# Mutating a nanobody against a CsbD family protein

The target is a CsbD family protein from Kribbella flavida.

Target sequence: MGSWGDRRKERKLIEAIEEAGSQKQKWEGAQKAAREAHGLPGRMTAIKGAADGINRAGRAEKAATKKLEKFYRKQAEKDR

Starting nanobody, numbered sequentially along the chain: QVQLVESGGGSVQAGGSLRLSCAASGVTSSVYTMGWFRQAPGKQREFVAAILLATDSTYYADSVKGRFTITRDNAKNTMYLQMDSLKPEDTAVYYCNAREYTRSRGLYDYWGQGTQVTVSS

Modelled complex:
Amino acid sequence: MGSWGDRRKERKLIEAIEEAGSQKQKWEGAQKAAREAHGLPGRMTAIKGAADGINRAGRAEKAATKKLEKFYRKQAEKDR
Amino acid sequence: QVQLVESGGGSVQAGGSLRLSCAASGVTSSVYTMGWFRQAPGKQREFVAAILLATDSTYYADSVKGRFTITRDNAKNTMYLQMDSLKPEDTAVYYCNAREYTRSRGLYDYWGQGTQVTVSS
């Protein structure tokens, strides 16, 4: 792509963002379902487990996004 | 199908300003980056500026930093490149670019047809 970048590295970074976002959405759905499962054993444990999953996926998404921003910043500095 | 149409190119004297527009259609949430590249005769196409759409973060080649500004108007599906303090070295065909990612296709680039910018001494 002209002088801009290692396409394979860019692709892997975008894939990481997509995967983390997908996992976050899955955990958000699981938490909603657990909150609606009134009276079932283990409901509160499931709500907490889903919240933990949301937080881990959110941190992963933010970290991957920062890596992509750093990648673009480095490519911009190298472009001649 | 993403389609990109550049406009706003022309001739200007050194020190002048131009604003390029990129009218975009078909842009979905699968498009991660939009930007501008340029190509002078006999040279390789080079990066000018980009926006990462998820964060609105902007990135500029060192040669244009401080002089060019990339912006986006979501209501009009249009991206702009404000070019100030133009130099003869900025003479090139300017291309709008969009980068899309899907799991089925991977990373895919769309390009406009280009618009000529000519900066005279």

All structures and outcomes here are computed predictions rather than measurements, and real binding may differ.

## Mutant 1

What do T33->I, Y101->H and L107->I do to the starting binder?

Result: They are predicted to be advantageous, and this mutant becomes the current lead. In CDR1, I33 gives up a hydrogen bond to target Y72 but packs against both that ring and target W4. In CDR3, H101 keeps the hydrogen bond to target E15 and adds one to E18, while I107 loses contact with target R7. The new nonpolar contact and hydrogen bond may outweigh the losses, but no mutation is isolated.

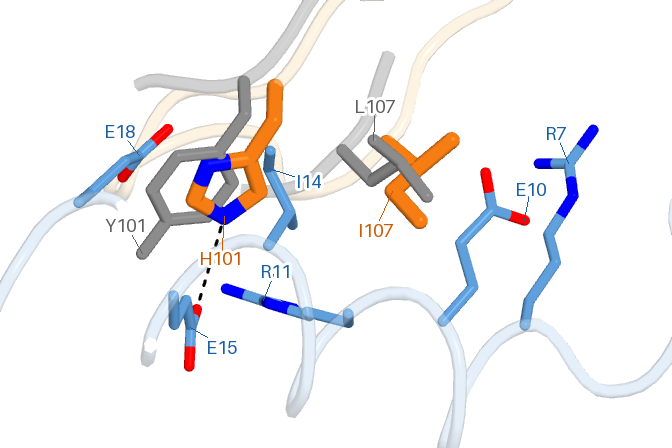
Y101->H and L107->I near target R7, E15 and E18, with old side chains gray, new ones orange and target residues blue. These views use one predicted model apiece and draw its polar contacts as dashes; a bond that most other predictions lack is treated as absent in the text.

## Mutant 2

How does the current lead respond to I33->F, H101->Y and D109->Q?

Result: The set is predicted to be tolerated, with little net change, so the lead stays. Binder F33 still touches target W4 and Y72, Y101 lacks histidine's hydrogen bonds, and Q109 loses the salt bridge to target R7. Gains elsewhere, including a salt bridge from binder R103 to target E19, may compensate.

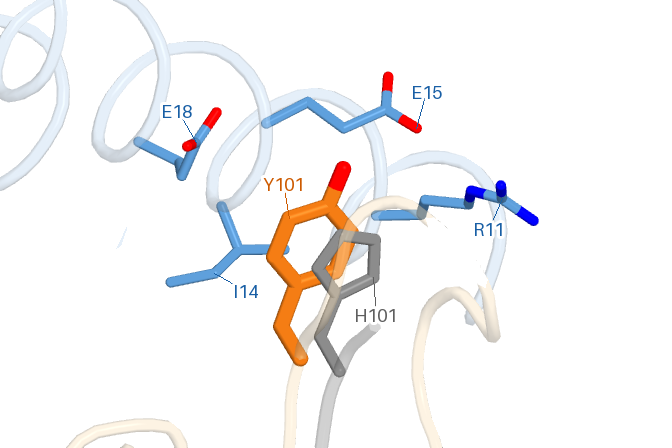
H101->Y beside target I14, E15 and E18.

## Mutant 3

What follows from Y32->Q, H101->Y and I107->L?

Result: These are predicted to be very damaging and are dropped. No reliable binding pose emerges. Two mutations restore starting residues, so suspicion falls on replacing binder Y32, which packs against target E10, I14 and Y72 and hydrogen-bonds to E10.

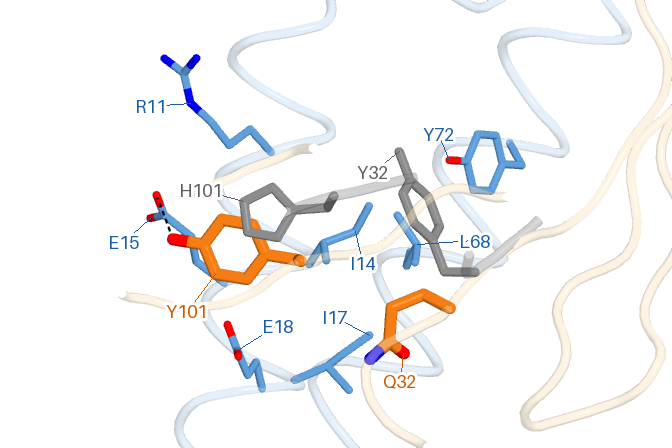
H101->Y and Y32->Q near target I14, E15, E18 and Y72.

## Mutant 4

What happens with I33->T and R99->M?

Result: The pair is predicted to be severely damaging, leaving the binder's placement uncertain. In the lead, I33 and R99 both touch target W4, and R99 forms a salt bridge with target E10. Neutral methionine cannot supply that charge, a plausible cause.

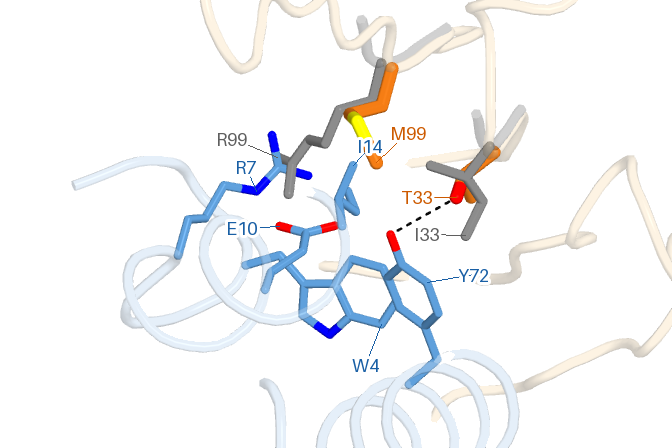
R99->M and I33->T with target W4, E10 and Y72.

## Mutant 5

How does R99->M fare alongside A50->L?

Result: This combination is also predicted to be highly damaging, with no dependable pose. Binder A50, in CDR2, touches target W4, so leucine adds bulk there. The missing arginine, shared with mutant 4, is the likelier explanation.

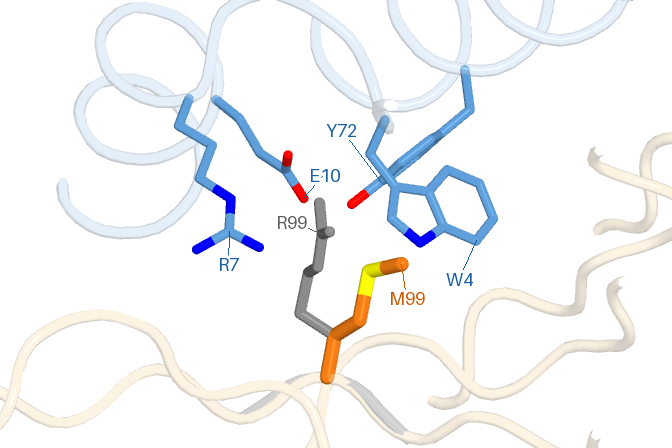
R99->M overlaid on the lead's pose, near target W4, R7 and E10.

## Mutant 6

What is the effect of Y59->S, R99->L and T102->S?

Result: A strongly damaging effect is predicted, and the new contacts are unresolved. Binder T102 only grazes target R11. Losing the Y59 ring, which lies against target E69, Y72 and R73, or the R99 salt bridge probably matters more.

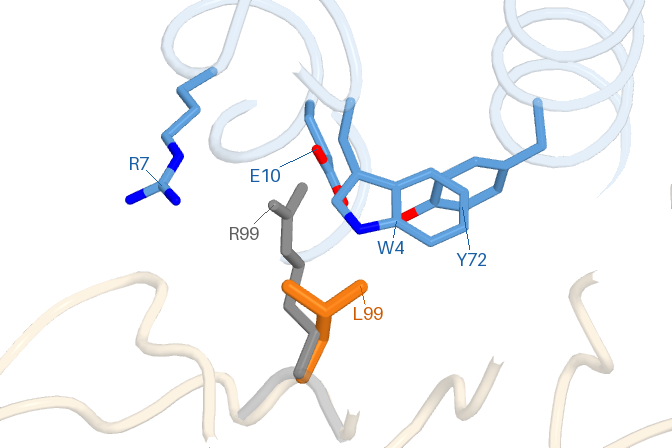
R99->L overlaid on the lead's pose, near target W4, R7 and E10.

## Mutant 7

Where do T55->V, S57->Q and D109->N leave the binder?

Result: They are predicted to be very damaging, with no settled pose. Binder T55 and S57 both hydrogen-bond to target E69; valine has no hydroxyl, and glutamine may be too long. Binder N109 also lacks the charge that pairs with target R7.

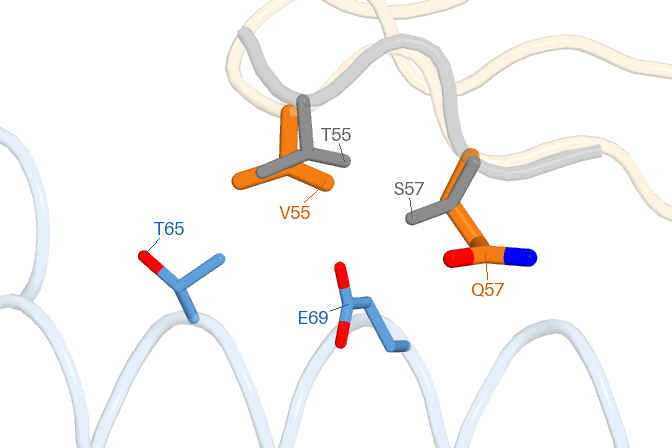
S57->Q and T55->V overlaid on the lead's pose, beside target T65 and E69.

## Mutant 8

What comes of S57->G, I107->D and D109->E?

Result: The trio is predicted to be severely damaging, and the binder cannot be placed reliably. Glycine removes a hydroxyl that bonds to target E69. Binder I107 rests against target E10 and R11, so aspartate there may lose packing and be repelled by the glutamate.

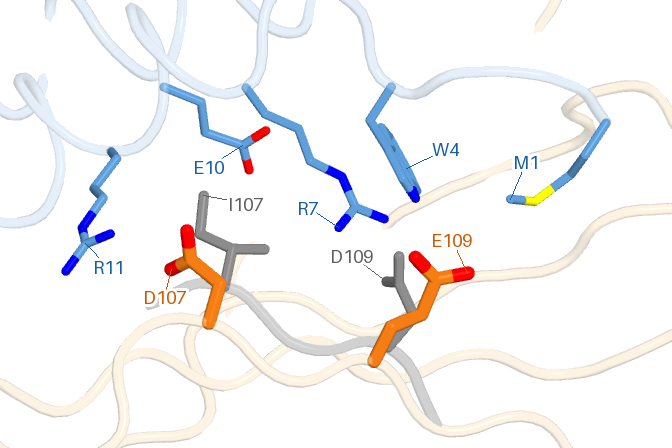
I107->D and D109->E overlaid on the lead's pose, near target R7, E10 and R11.

## Mutant 9

How do Y32->S, I33->P and R99->I affect the lead?

Result: Together they are predicted to be highly damaging, leaving the complex ill-defined. The binder loses a ring facing target I14 and a charge facing target E10, and proline may distort CDR1. Any of these could contribute.

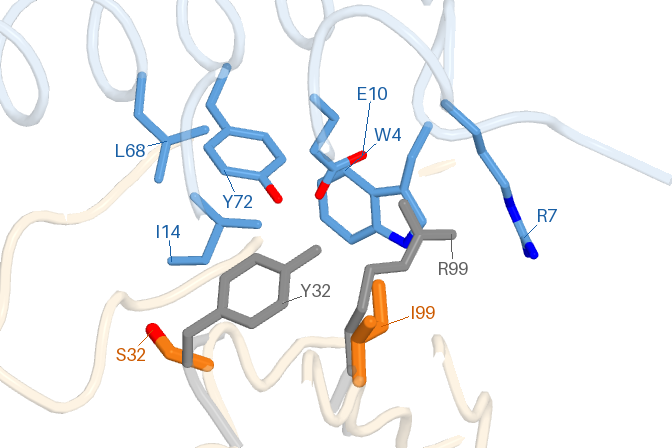
Y32->S and R99->I overlaid on the lead's pose, near target W4, E10 and I14.

## Mutant 10

What if the binder carries Y32->L and D109->N?

Result: The change is predicted to be very damaging, with no trustworthy pose. Leucine cannot reproduce tyrosine's flat surface or its hydrogen bond to target E10. Since mutant 2 tolerates losing the salt bridge to target R7, position 32 is the stronger suspect.

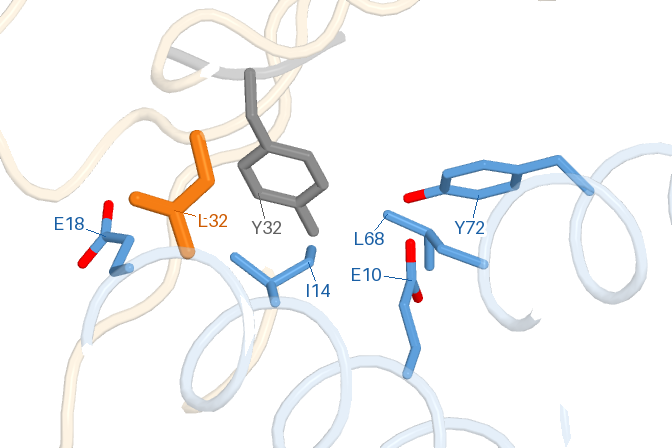
Y32->L among target E10, I14, L68 and Y72.

## Mutant 11

What do Y59->R, I107->N and D109->Y bring?

Result: They are predicted to be strongly damaging, and the binding geometry is uncertain. Arginine would put a positive charge beside target R73, while asparagine replaces nonpolar packing on target E10 and R11. Neither effect can be separated from the loss of binder D109.

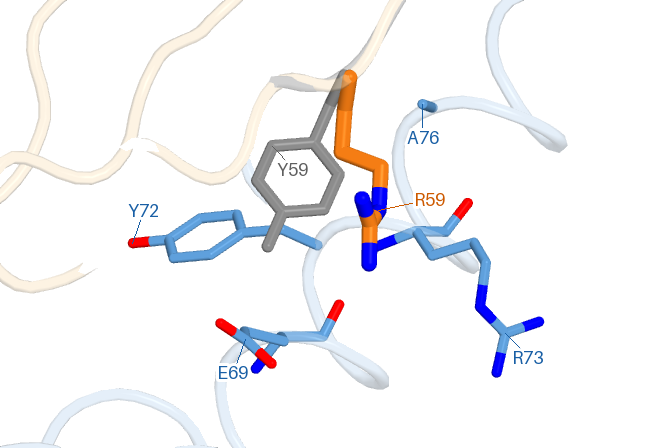
Y59->R overlaid on the lead's pose, beside target E69, Y72 and R73.

## Mutant 12

How does the lead take Y32->L, I33->V and N97->T?

Result: A severely damaging outcome is predicted, without a clear pose. Both CDR1 side chains facing target Y72 shrink, and threonine may not reach far enough to keep binder N97's hydrogen bond to target W4.

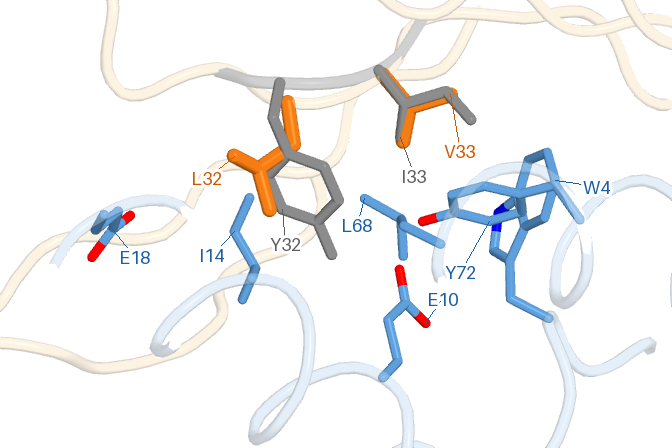
Y32->L and I33->V overlaid on the lead's pose, near target W4, I14 and Y72.

## Mutant 13

What is expected of S57->A, I107->T and D109->Y?

Result: This set is predicted to be highly damaging, and its contacts cannot be read reliably. It may weaken several sites at once: the hydrogen bond to target E69, packing on target E10 and R11, and the salt bridge to target R7.

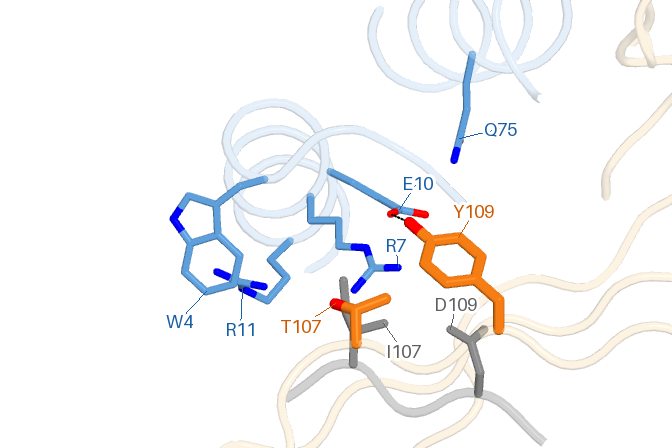
I107->T and D109->Y with target R7, E10 and R11.

## Mutant 14

How do R99->I, T102->S and R103->K play out in CDR3?

Result: They are predicted to be very damaging, with no convincing pose. The last two are conservative, and binder R103's hydrogen bond to target R11 involves backbone. Losing the charge opposite target E10 again seems the likeliest cause.

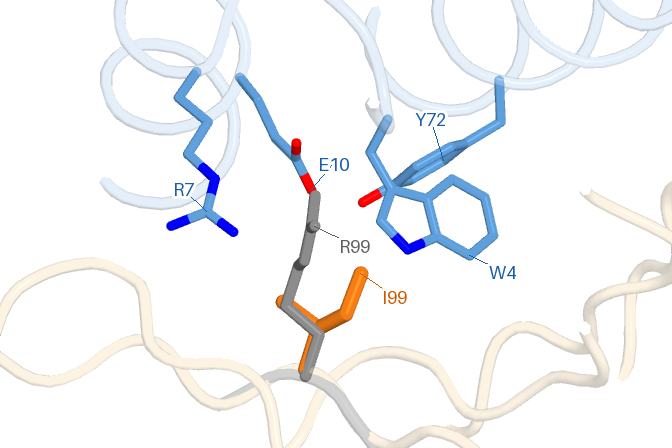
R99->I overlaid on the lead's pose, near target W4, R7 and E10.

## Mutant 15

What happens under Y32->N, S57->Y and D109->W?

Result: The mutations are predicted to be strongly damaging, leaving the binder's position unresolved. Asparagine offers less surface to target I14, and large rings may fit poorly where small polar groups meet target E69 and R7. Mutant 1 remains the current lead.

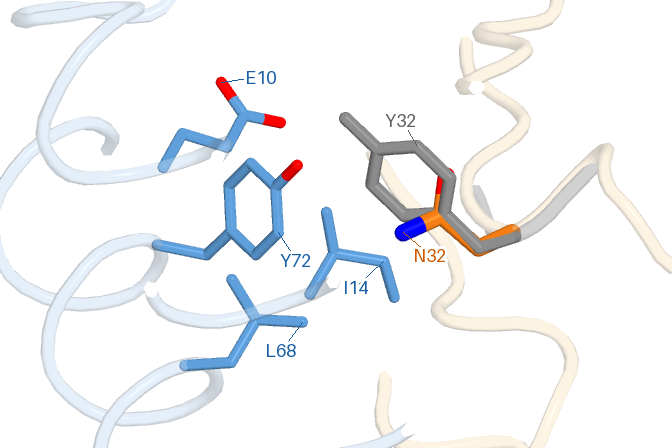
Y32->N overlaid on the lead's pose, near target E10, I14 and Y72.

## Mutant 16

What follows from S30->N, Y32->W and I33->T?

Result: This combination is predicted to be advantageous and becomes the current lead. Binder W32 keeps tyrosine's contact with target I14 and trades target E10 and Y72 for I17, E18 and L68. The larger ring plausibly suits this mostly nonpolar patch between helices, though it is not tested alone. Binder T33 touches target Y72 but not W4, and position 30 makes no consistent contact before or after.

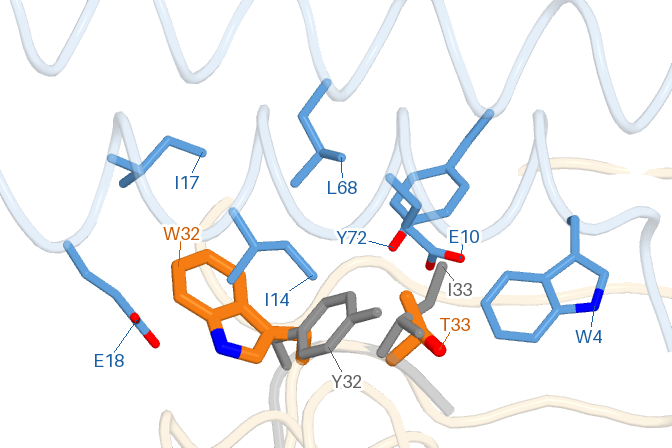
Y32->W and I33->T among target I14, I17, E18, L68 and Y72.

## Mutant 17

How does this lead respond to T33->L and Y59->K?

Result: The pair is predicted to be severely damaging and is dropped. No reliable pose emerges. Binder T33 touches target Y72, but earlier designs accommodate isoleucine and phenylalanine there. Lysine is therefore more suspect, replacing a ring on target Y72 and R73 with a charge that R73 could repel.

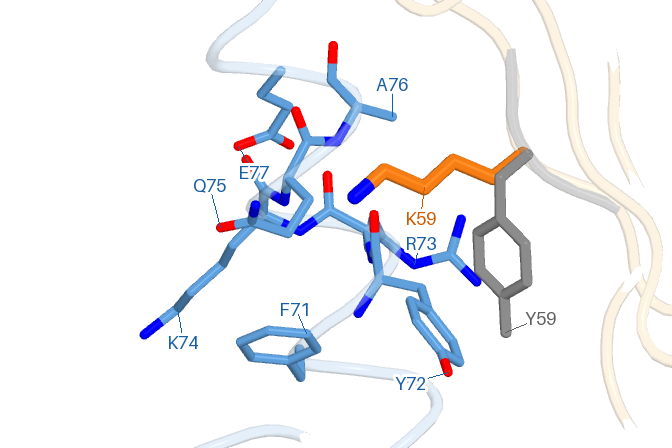
Y59->K overlaid on the lead's pose, beside target Y72, R73 and A76.

## Mutant 18

What do A50->L and I107->L do?

Result: They are predicted to be advantageous together, and both are kept. Binder A50 has no steady contact in the lead, whereas L50 reaches target W4 and Y72, probably filling space by their rings. Binder L107 retains packing on target R7, E10 and R11 and adds a backbone hydrogen bond to R7. This outcome also strengthens the case against R99->M in mutant 5.

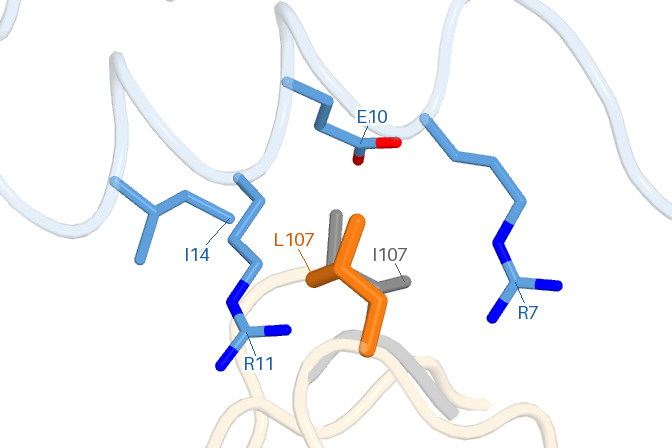
I107->L beside target R7, E10 and R11.

## What this target wants from a binder

Mutant 18 is the best design overall, differing from the start by S30->N, Y32->W, A50->L and Y101->H. It is predicted to be far better than the start, although its modelled interface is only moderately certain.

Final sequence: QVQLVESGGGSVQAGGSLRLSCAASGVTSNVWTMGWFRQAPGKQREFVALILLATDSTYYADSVKGRFTITRDNAKNTMYLQMDSLKPEDTAVYYCNAREHTRSRGLYDYWGQGTQVTVSS

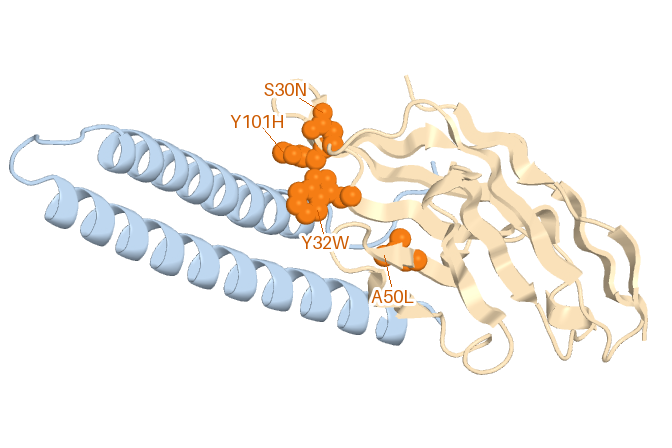
The final complex, with the target pale blue, the binder pale orange and side chains that differ from the start as orange spheres.

The predictions favor large aromatic or nonpolar side chains over the target's hydrophobic surface. Binder W32 covers target I14, I17 and L68; binder F37, F47 and L50 meet target W4; and binder L50, L52 and Y59 meet target Y72. Binder L107 lies along target R7, E10 and R11.

They also favor partners for the target's glutamates: positive R99 for target E10, H101 for target E15 and E18, and the small hydroxyl side chains T55 and S57 for target E69. Binder position 33 appears more permissive.

The predictions disfavor nonaromatic residues at binder positions 32 and 59, uncharged ones at 99, polar ones at 107, and replacing the small hydroxyl residues at 55 and 57. Each preference is an inference, since every mutant combines several mutations.